Editing a nanobody against a DUF4176 domain-containing protein

The target was a DUF4176 domain-containing protein from Bacillota: MEDFLPIGSVVLLKNANKKLMIYGRKQLQADTGRLWDYVGCLYPEGNISADYTYMFNHLDIAEVIFTGFKNEEEEKFQILLKSIVQKKPEESNG

The starting nanobody, numbered sequentially along its chain, was: QVQLVESGGGLVQAGGSLRLSCAASGSISRYNVMGWYRQAPGKQRELVAAINTLGDILYADSVKGRFTLSRDNAKNTVYLQMNSLKPEDTAVYYCNVFTFEDYWGQGTQVTVSS

Predicted complex (target, then binder):
Amino acid sequence: MEDFLPIGSVVLLKNANKKLMIYGRKQLQADTGRLWDYVGCLYPEGNISADYTYMFNHLDIAEVIFTGFKNEEEEKFQILLKSIVQKKPEESNG
Amino acid sequence: QVQLVESGGGLVQAGGSLRLSCAASGSISRYNVMGWYRQAPGKQRELVAAINTLGDILYADSVKGRFTLSRDNAKNTVYLQMNSLKPEDTAVYYCNVFTFEDYWGQGTQVTVSS
Repeated sequence: MEDFLPIGSVVLLKNANKKLMIYGRKQLQADTGRLWDYVGCLYPEGNISADYTYMFNHLDIAEVIFTGFKNEEEEKFQILLKSIVQKKPEESNG
Repeated sequence: QVQLVESGGGLVQAGGSLRLSCAASGSISRYNVMGWYRQAPGKQRELVAAINTLGDILYADSVKGRFTLSRDNAKNTVYLQMNSLKPEDTAVYYCNVFTFEDYWGQGTQVTVSS
């Protein structure tokens, strides 16, 4: 995967007509342990409640409407993000 | 808490080489970025090079081709090989460990004379 979209990017997902703004990247879904590329909130409403928080992957994006701000700090953070991978459960012996 | 031990700085003539090391100890997230920044008098601290645990590397444009960053994950140690040194490389070099929080070394002086 090439670089992740920066936070503040605005996207449309496949089969959706509501814009989302990306505000998190490489985060685990608490109840499943699944690692997602992005966390988004409704655009333009923002992060109005947990009920309107969306986790998705880069392949779920149909259109990038706006690419967020990217500077040297973001370039360094991209390096960290590339190292975050789905953890496999370790076998525990009884 | 993370502690950083830097070594390898000093005085060198232009065209010469130095190798910096930084060993990190303490509680370090397995997802981390290690690297080096530098600060010359009267200038802002700037990124020199950074490397993640998988070996992806970012270099500042001013050092590409001259500096090489490498990492030993077993020792939590990074090495900066600085070749073809120029007087403009003169600065205090700071080791950095970044996760969701930055940790900094005390700095080591590199001085490149003409």

All structures and outcomes described here were computed, and none has been tested by experiment.

The first mutant, I51->F in CDR2, was predicted to bind far worse than the starting design. The binder's I51 had only grazed the target's I79, and with phenylalanine there the complex could no longer be modelled reliably. Losing so slight a contact hardly explains the result. One possibility is that the rigid ring did not fit where isoleucine had, and disturbed the neighbouring CDR2 residues that lay against the target. The starting sequence remained the working design.

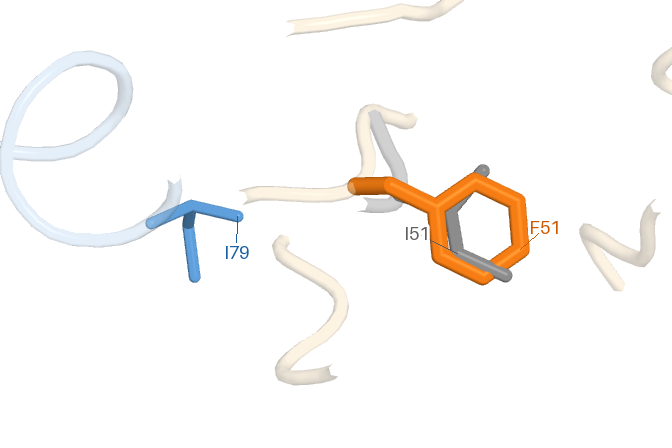
The I51->F mutant laid onto the earlier design's pose near target I79, with the old side chain in gray, the new one in orange and target residues in blue. In every panel, a dashed line is a polar contact in that particular model; the discussion ignores those that don't recur across predictions.

Y31->H, in CDR1, left predicted affinity about the same. Tyrosine had rested against the target's S83 and I84, where a helix gives way to a loop, and had hydrogen-bonded to the backbone of V85. Histidine kept the contact with I84 and bonded to the backbone of S83 instead. The smaller polar ring apparently traded one backbone partner for another at little cost or gain, and the edit was not kept.

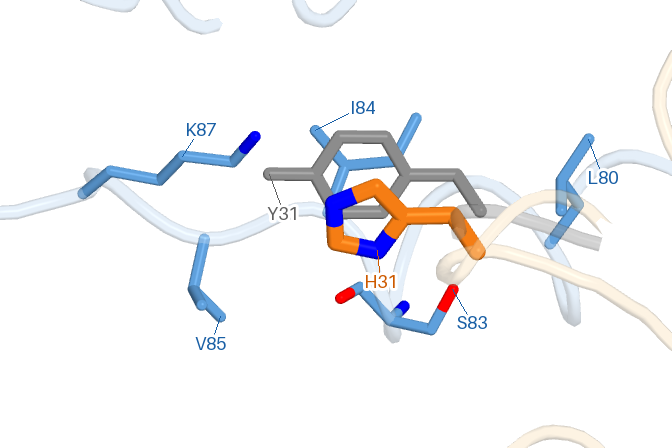
Y31->H beside target L80, S83, I84, V85 and K87.

The double mutant L54->S/D102->A ranked far lower, and it had no dependable placement on the target. L54 in CDR2 had lain against the target's S83, while D102 in CDR3 had formed a salt bridge with the target's K76. Serine offers much less nonpolar surface than leucine, and alanine cannot balance a lysine's charge. Either loss could have been responsible, and both edits were discarded.

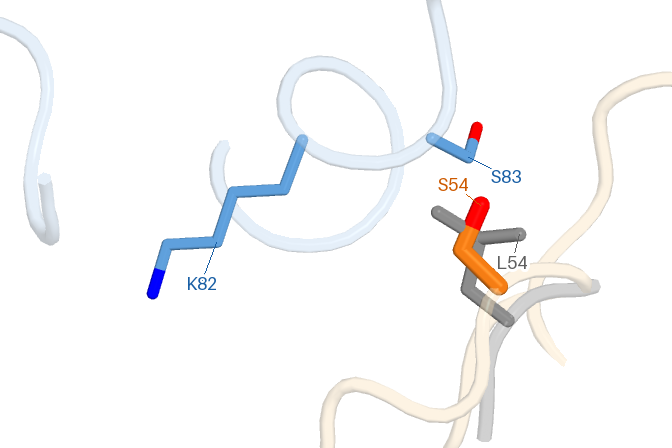
The L54->S edit, shown with target K82 and S83.

In CDR3, F98->M was predicted to be tolerated, with no real change in rank. Phenylalanine had contacted the target's K76 and F77. The flexible methionine kept both and also reached L80, while the binder's framework residue Y37 gained a packing contact with K76. An aromatic ring therefore seemed dispensable here as long as the side chain stayed large and hydrophobic, but the added contacts brought no evident benefit. The working design kept F98.

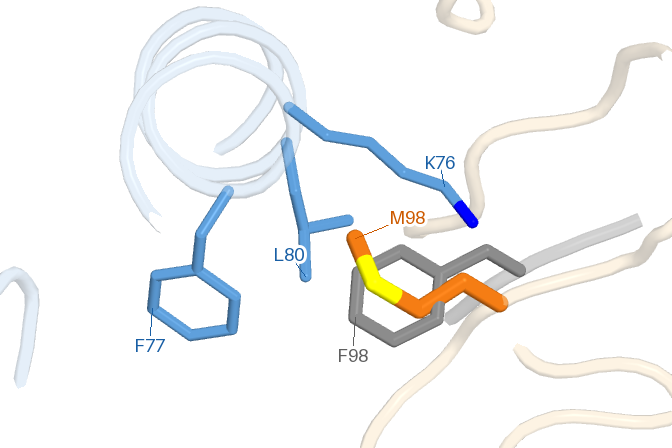
F98->M with target K76, F77 and L80.

A nearby CDR3 edit, F100->L, also made little difference to predicted binding. The binder's phenylalanine had sat against the target's F77, which the smaller leucine only brushed. Since loosening it cost so little, this ring-to-ring contact was probably not a mainstay of the starting interface. The edit was not carried forward.

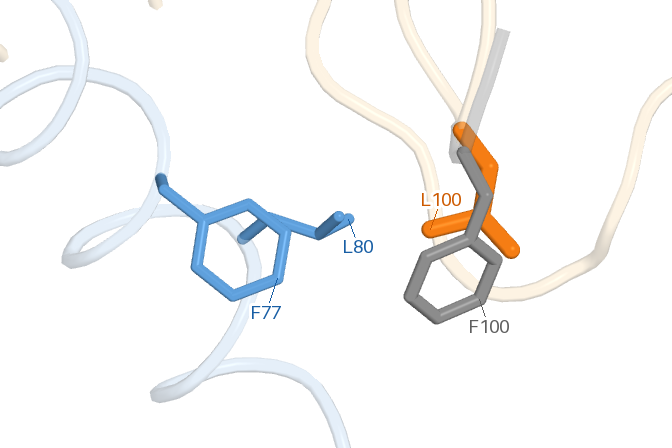
F100->L near target F77 and L80.

With Y31->N/F98->Y, predicted affinity increased. In CDR1, asparagine stayed against the target's I84 but gave up tyrosine's contact with S83 and its hydrogen bond to the V85 backbone. In CDR3, the new tyrosine held on to K76 and F77 and extended to L80. Tyrosine keeps a broad ring while adding a polar tip, which may suit a patch where hydrophobic residues adjoin a lysine. However, methionine had also reached L80 without improving the rank, so that contact alone was an incomplete explanation, and neither edit could be credited separately. This mutant became the working design.

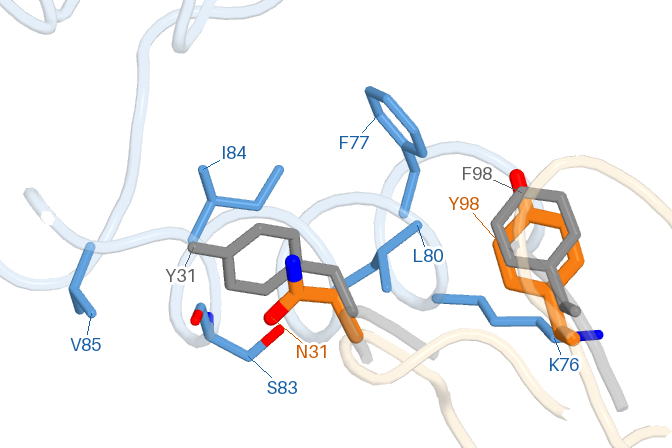
Y31->N/F98->Y with target K76, F77, L80, S83, I84 and V85.

R30->E/N32->T/F100->Y was predicted to bind better than that working design. R30 in CDR1 had made no consistent contact, and in the starting model it had stood close to the like charge of the target's K87. Glutamate reversed the charge and formed a salt bridge with that lysine. The other edits changed little that was visible: T32, like the asparagine before it, only skimmed the target's L80, and Y100 lay against F77 and L80 as F100 by then did. The charge reversal was the most obvious difference, but an obvious new contact need not be the cause of a gain. All three edits were carried forward.

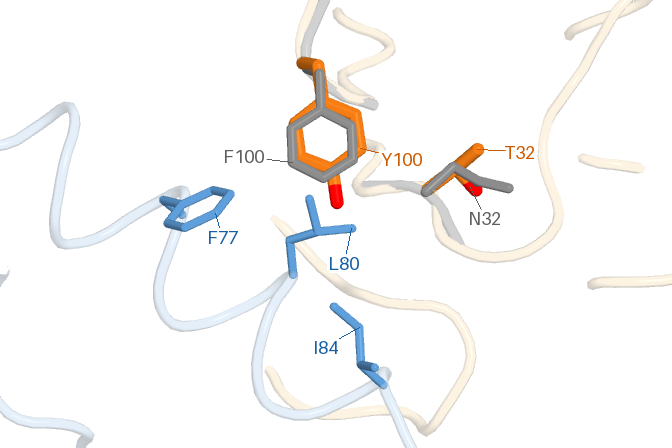
The F100->Y and N32->T edits with target F77, L80 and I84.

The mutant N31->R/D56->Q/D102->S was predicted to be severely damaging, and no reliable complex emerged. In the working design, N31 had lightly touched the target's L80, S83 and I84, D56 in CDR2 had leaned on K82, and D102 had paired with K76. Together the edits removed two negative charges and added a positive one, opposite a surface bearing several lysines, so poorer charge matching is a plausible reason. Like L54->S/D102->A, this mutant lacked the acid that paired with K76, which cast suspicion on that loss without isolating it. It was set aside.

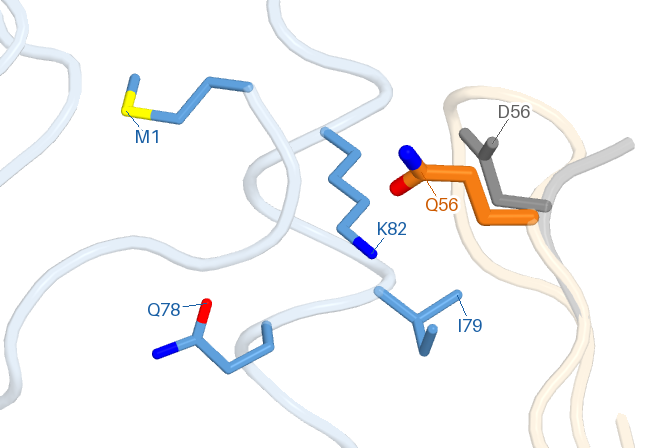
The D56->Q edit, with the mutant laid onto the earlier design's pose beside target M1, Q78, I79 and K82.

Predicted affinity fell sharply for N52->T/T53->H/N96->Q, whose position on the target was left uncertain. N52 in CDR2 had hydrogen-bonded to the backbone of the target's I79 and nestled against I79 and S83. T53 had been in marginal contact with S83, and N96 in CDR3 had hydrogen-bonded to K76. All the replacements were polar, but hydrogen bonds depend on distance and direction. Threonine has less reach than asparagine, glutamine has more, and histidine added bulk beside the helix, so any of them might have spoiled the fit. None was kept.

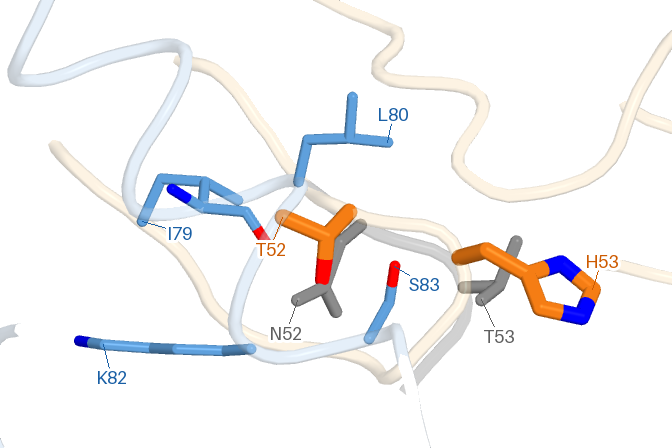
The N52->T and T53->H edits, with the mutant laid onto the earlier design's pose near target I79, L80, K82 and S83.

V33->Y/L58->W was expected to hurt binding greatly. V33 in CDR1 had fitted against the target's I79 and L80, and L58 in CDR2 against E75 and I79, so both met the helix around the same isoleucine. With large aromatic rings in their places, the model found no convincing way to seat the binder. These positions probably had little spare room, although only one of the rings may have been at fault. The working design was unchanged.

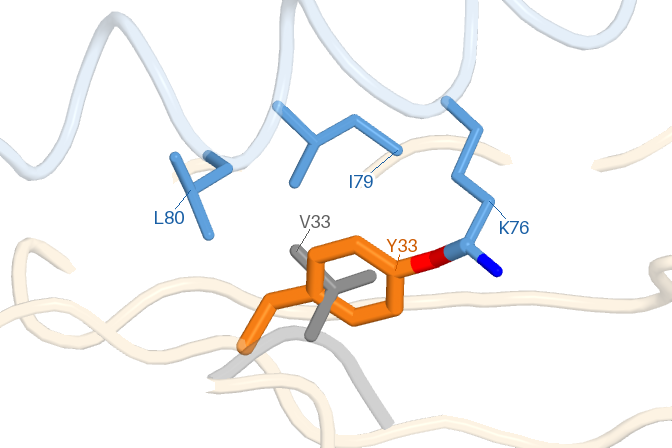
The V33->Y edit with target K76, I79 and L80.

T32->N/Y98->F/Y100->F, which restored three starting residues, ranked lower. Position 32 touched the target's L80 only faintly with either side chain. The phenylalanines kept their main partners, K76 and F77 for position 98 and F77 for position 100, but both lost contact with L80. Because N31 and E30 were still present, at least one of the reverted residues appeared to have been contributing. Fuller coverage of L80 by the tyrosines is a reasonable reading, though a role for T32 could not be excluded. The working design retained all three.

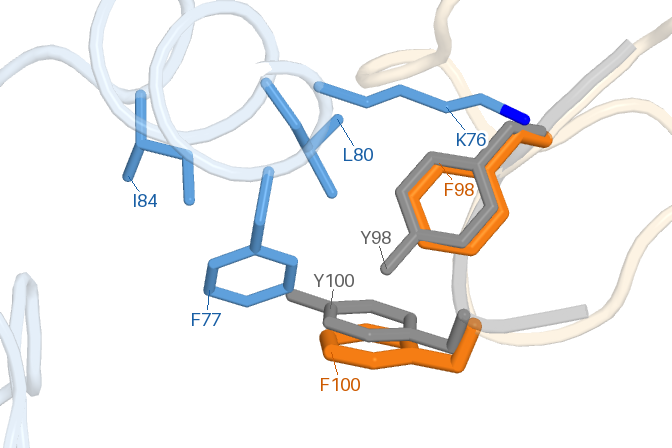
The Y98->F and Y100->F edits with target K76, F77, L80 and I84.

The single edit A50->L, in CDR2, was predicted to be advantageous. Alanine had made no lasting contact with the target, whereas leucine reached K76. A lysine is charged only at its tip, and the carbon chain leading there can pack against a hydrophobic neighbour, so leucine probably filled space that alanine had left empty. The binder's framework residue L47 lost both its packing and its backbone hydrogen bond with the target's E72, yet the balance was favorable. L50 joined the working design.

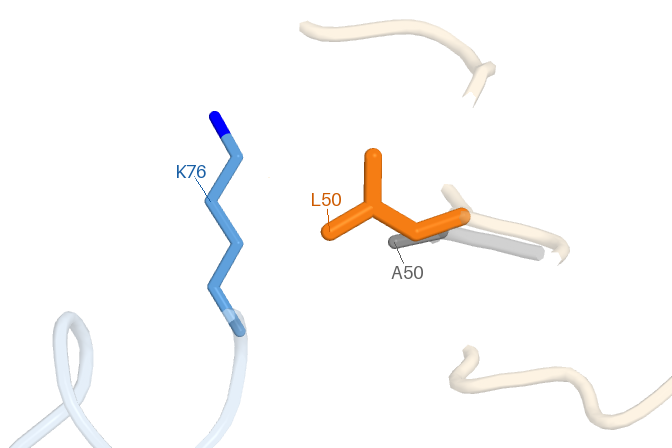
A50->L beside target K76.

E30->Y/N31->Y/L58->I was predicted to bind worse. Tyrosine at position 30 lost the salt bridge with the target's K87 and found no stable partner. Tyrosine at position 31 touched more of the target than asparagine had, adding L80 and S83 to I84, and I58 met I79 as leucine had. The lost charge pair, the extra bulk in CDR1 or the different branching of isoleucine could each have contributed, and the contacts did not distinguish among them. The mutant was dropped.

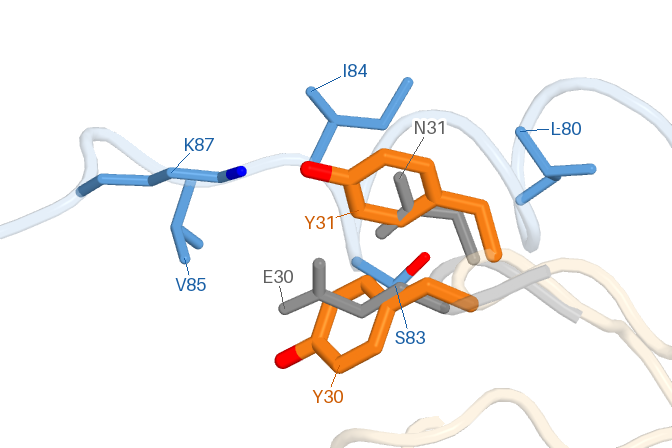
The N31->Y and E30->Y edits with target L80, S83, I84, V85 and K87.

For L50->Y, predicted affinity decreased. Tyrosine still lay against the target's K76, and the binder's L47 regained contact with E72, but the binder's Y37 lost its hydrogen bond to K76. The larger ring may have crowded the lysine away from that partner. Having ranked above both alanine and tyrosine, leucine seemed to be about the right size for this space, and it stayed.

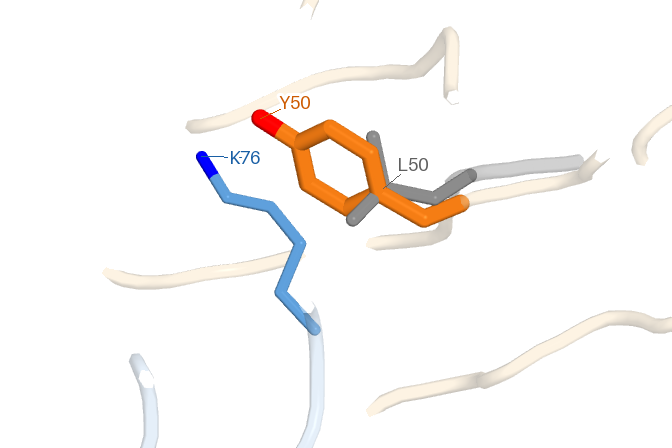
L50->Y beside target K76.

The pair V33->P/L50->Q ranked far below the working design and yielded no trustworthy model of the complex. V33 had supplied hydrophobic contact with the target's I79 and L80, and L50 with K76. Proline restricts the backbone and may have reshaped CDR1, while glutamine put a polar amide where a nonpolar side chain had been favorable. The two effects could not be separated, and neither edit was adopted.

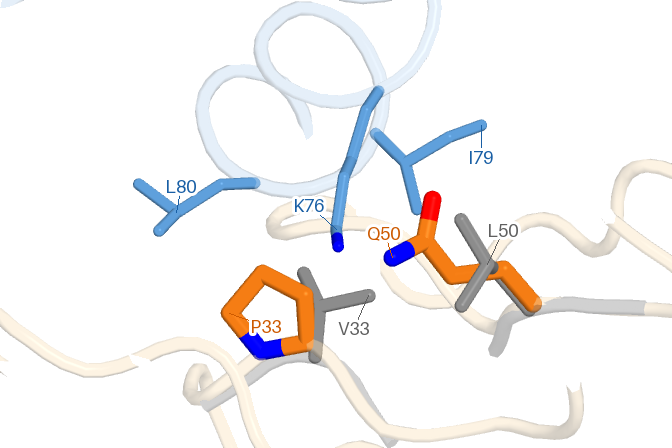
The V33->P/L50->Q mutant laid onto the earlier design's pose, with target K76, I79 and L80.

E30->G was predicted to be tolerated, ranking about level with the working design. Glycine removed the salt bridge with the target's K87 and made no regular contact of its own, while the binder's N31 gained a contact with S83. The salt bridge was therefore probably worth little, or its loss was offset by a small adjustment of CDR1. This also made it doubtful that the bridge alone explained the earlier results at position 30. The working design kept E30.

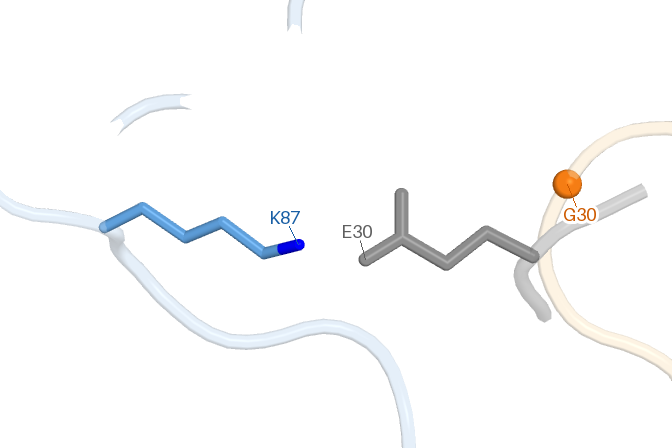
E30->G near target K87.

The best design overall was thus the one reached with A50->L. It carried R30->E/Y31->N/N32->T/A50->L/F98->Y/F100->Y and was predicted to bind far better than the start, with moderate confidence in the modelled interface. Its sequence was: QVQLVESGGGLVQAGGSLRLSCAASGSISENTVMGWYRQAPGKQRELVALINTLGDILYADSVKGRFTLSRDNAKNTVYLQMNSLKPEDTAVYYCNVYTYEDYWGQGTQVTVSS

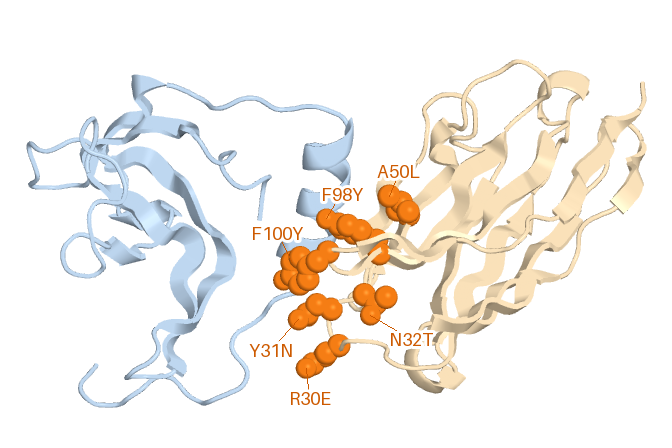
The whole final complex, with the target in pale blue, the binder in pale orange and the side chains that differ from the start as orange spheres.

The predictions favored a binder that covered the target's helix from K76 to S83. Around target K76 they favored a medium-sized hydrophobic side chain at binder position 50, with hydrogen bonds from Y37 and N96 and a salt bridge from D102. The target's F77 and L80 were best served by tyrosines at binder positions 98 and 100, and I79 by the compact V33 and L58 together with the backbone hydrogen bond from N52. The binder's D56 and L54 met K82 and S83. At the target loop beyond the helix, a small polar N31 sufficed against I84, and an acid at position 30 suited K87 but was optional.

The predictions disfavored an aromatic ring at binder position 50 or 51, the clearest warnings because those edits were tested alone. Evidence from combined edits also argued against bulky rings at positions 33 and 58, proline at 33 together with a polar residue at 50, altering the asparagines at 52 and 96, and removing the acids that faced the target's K76 and K82.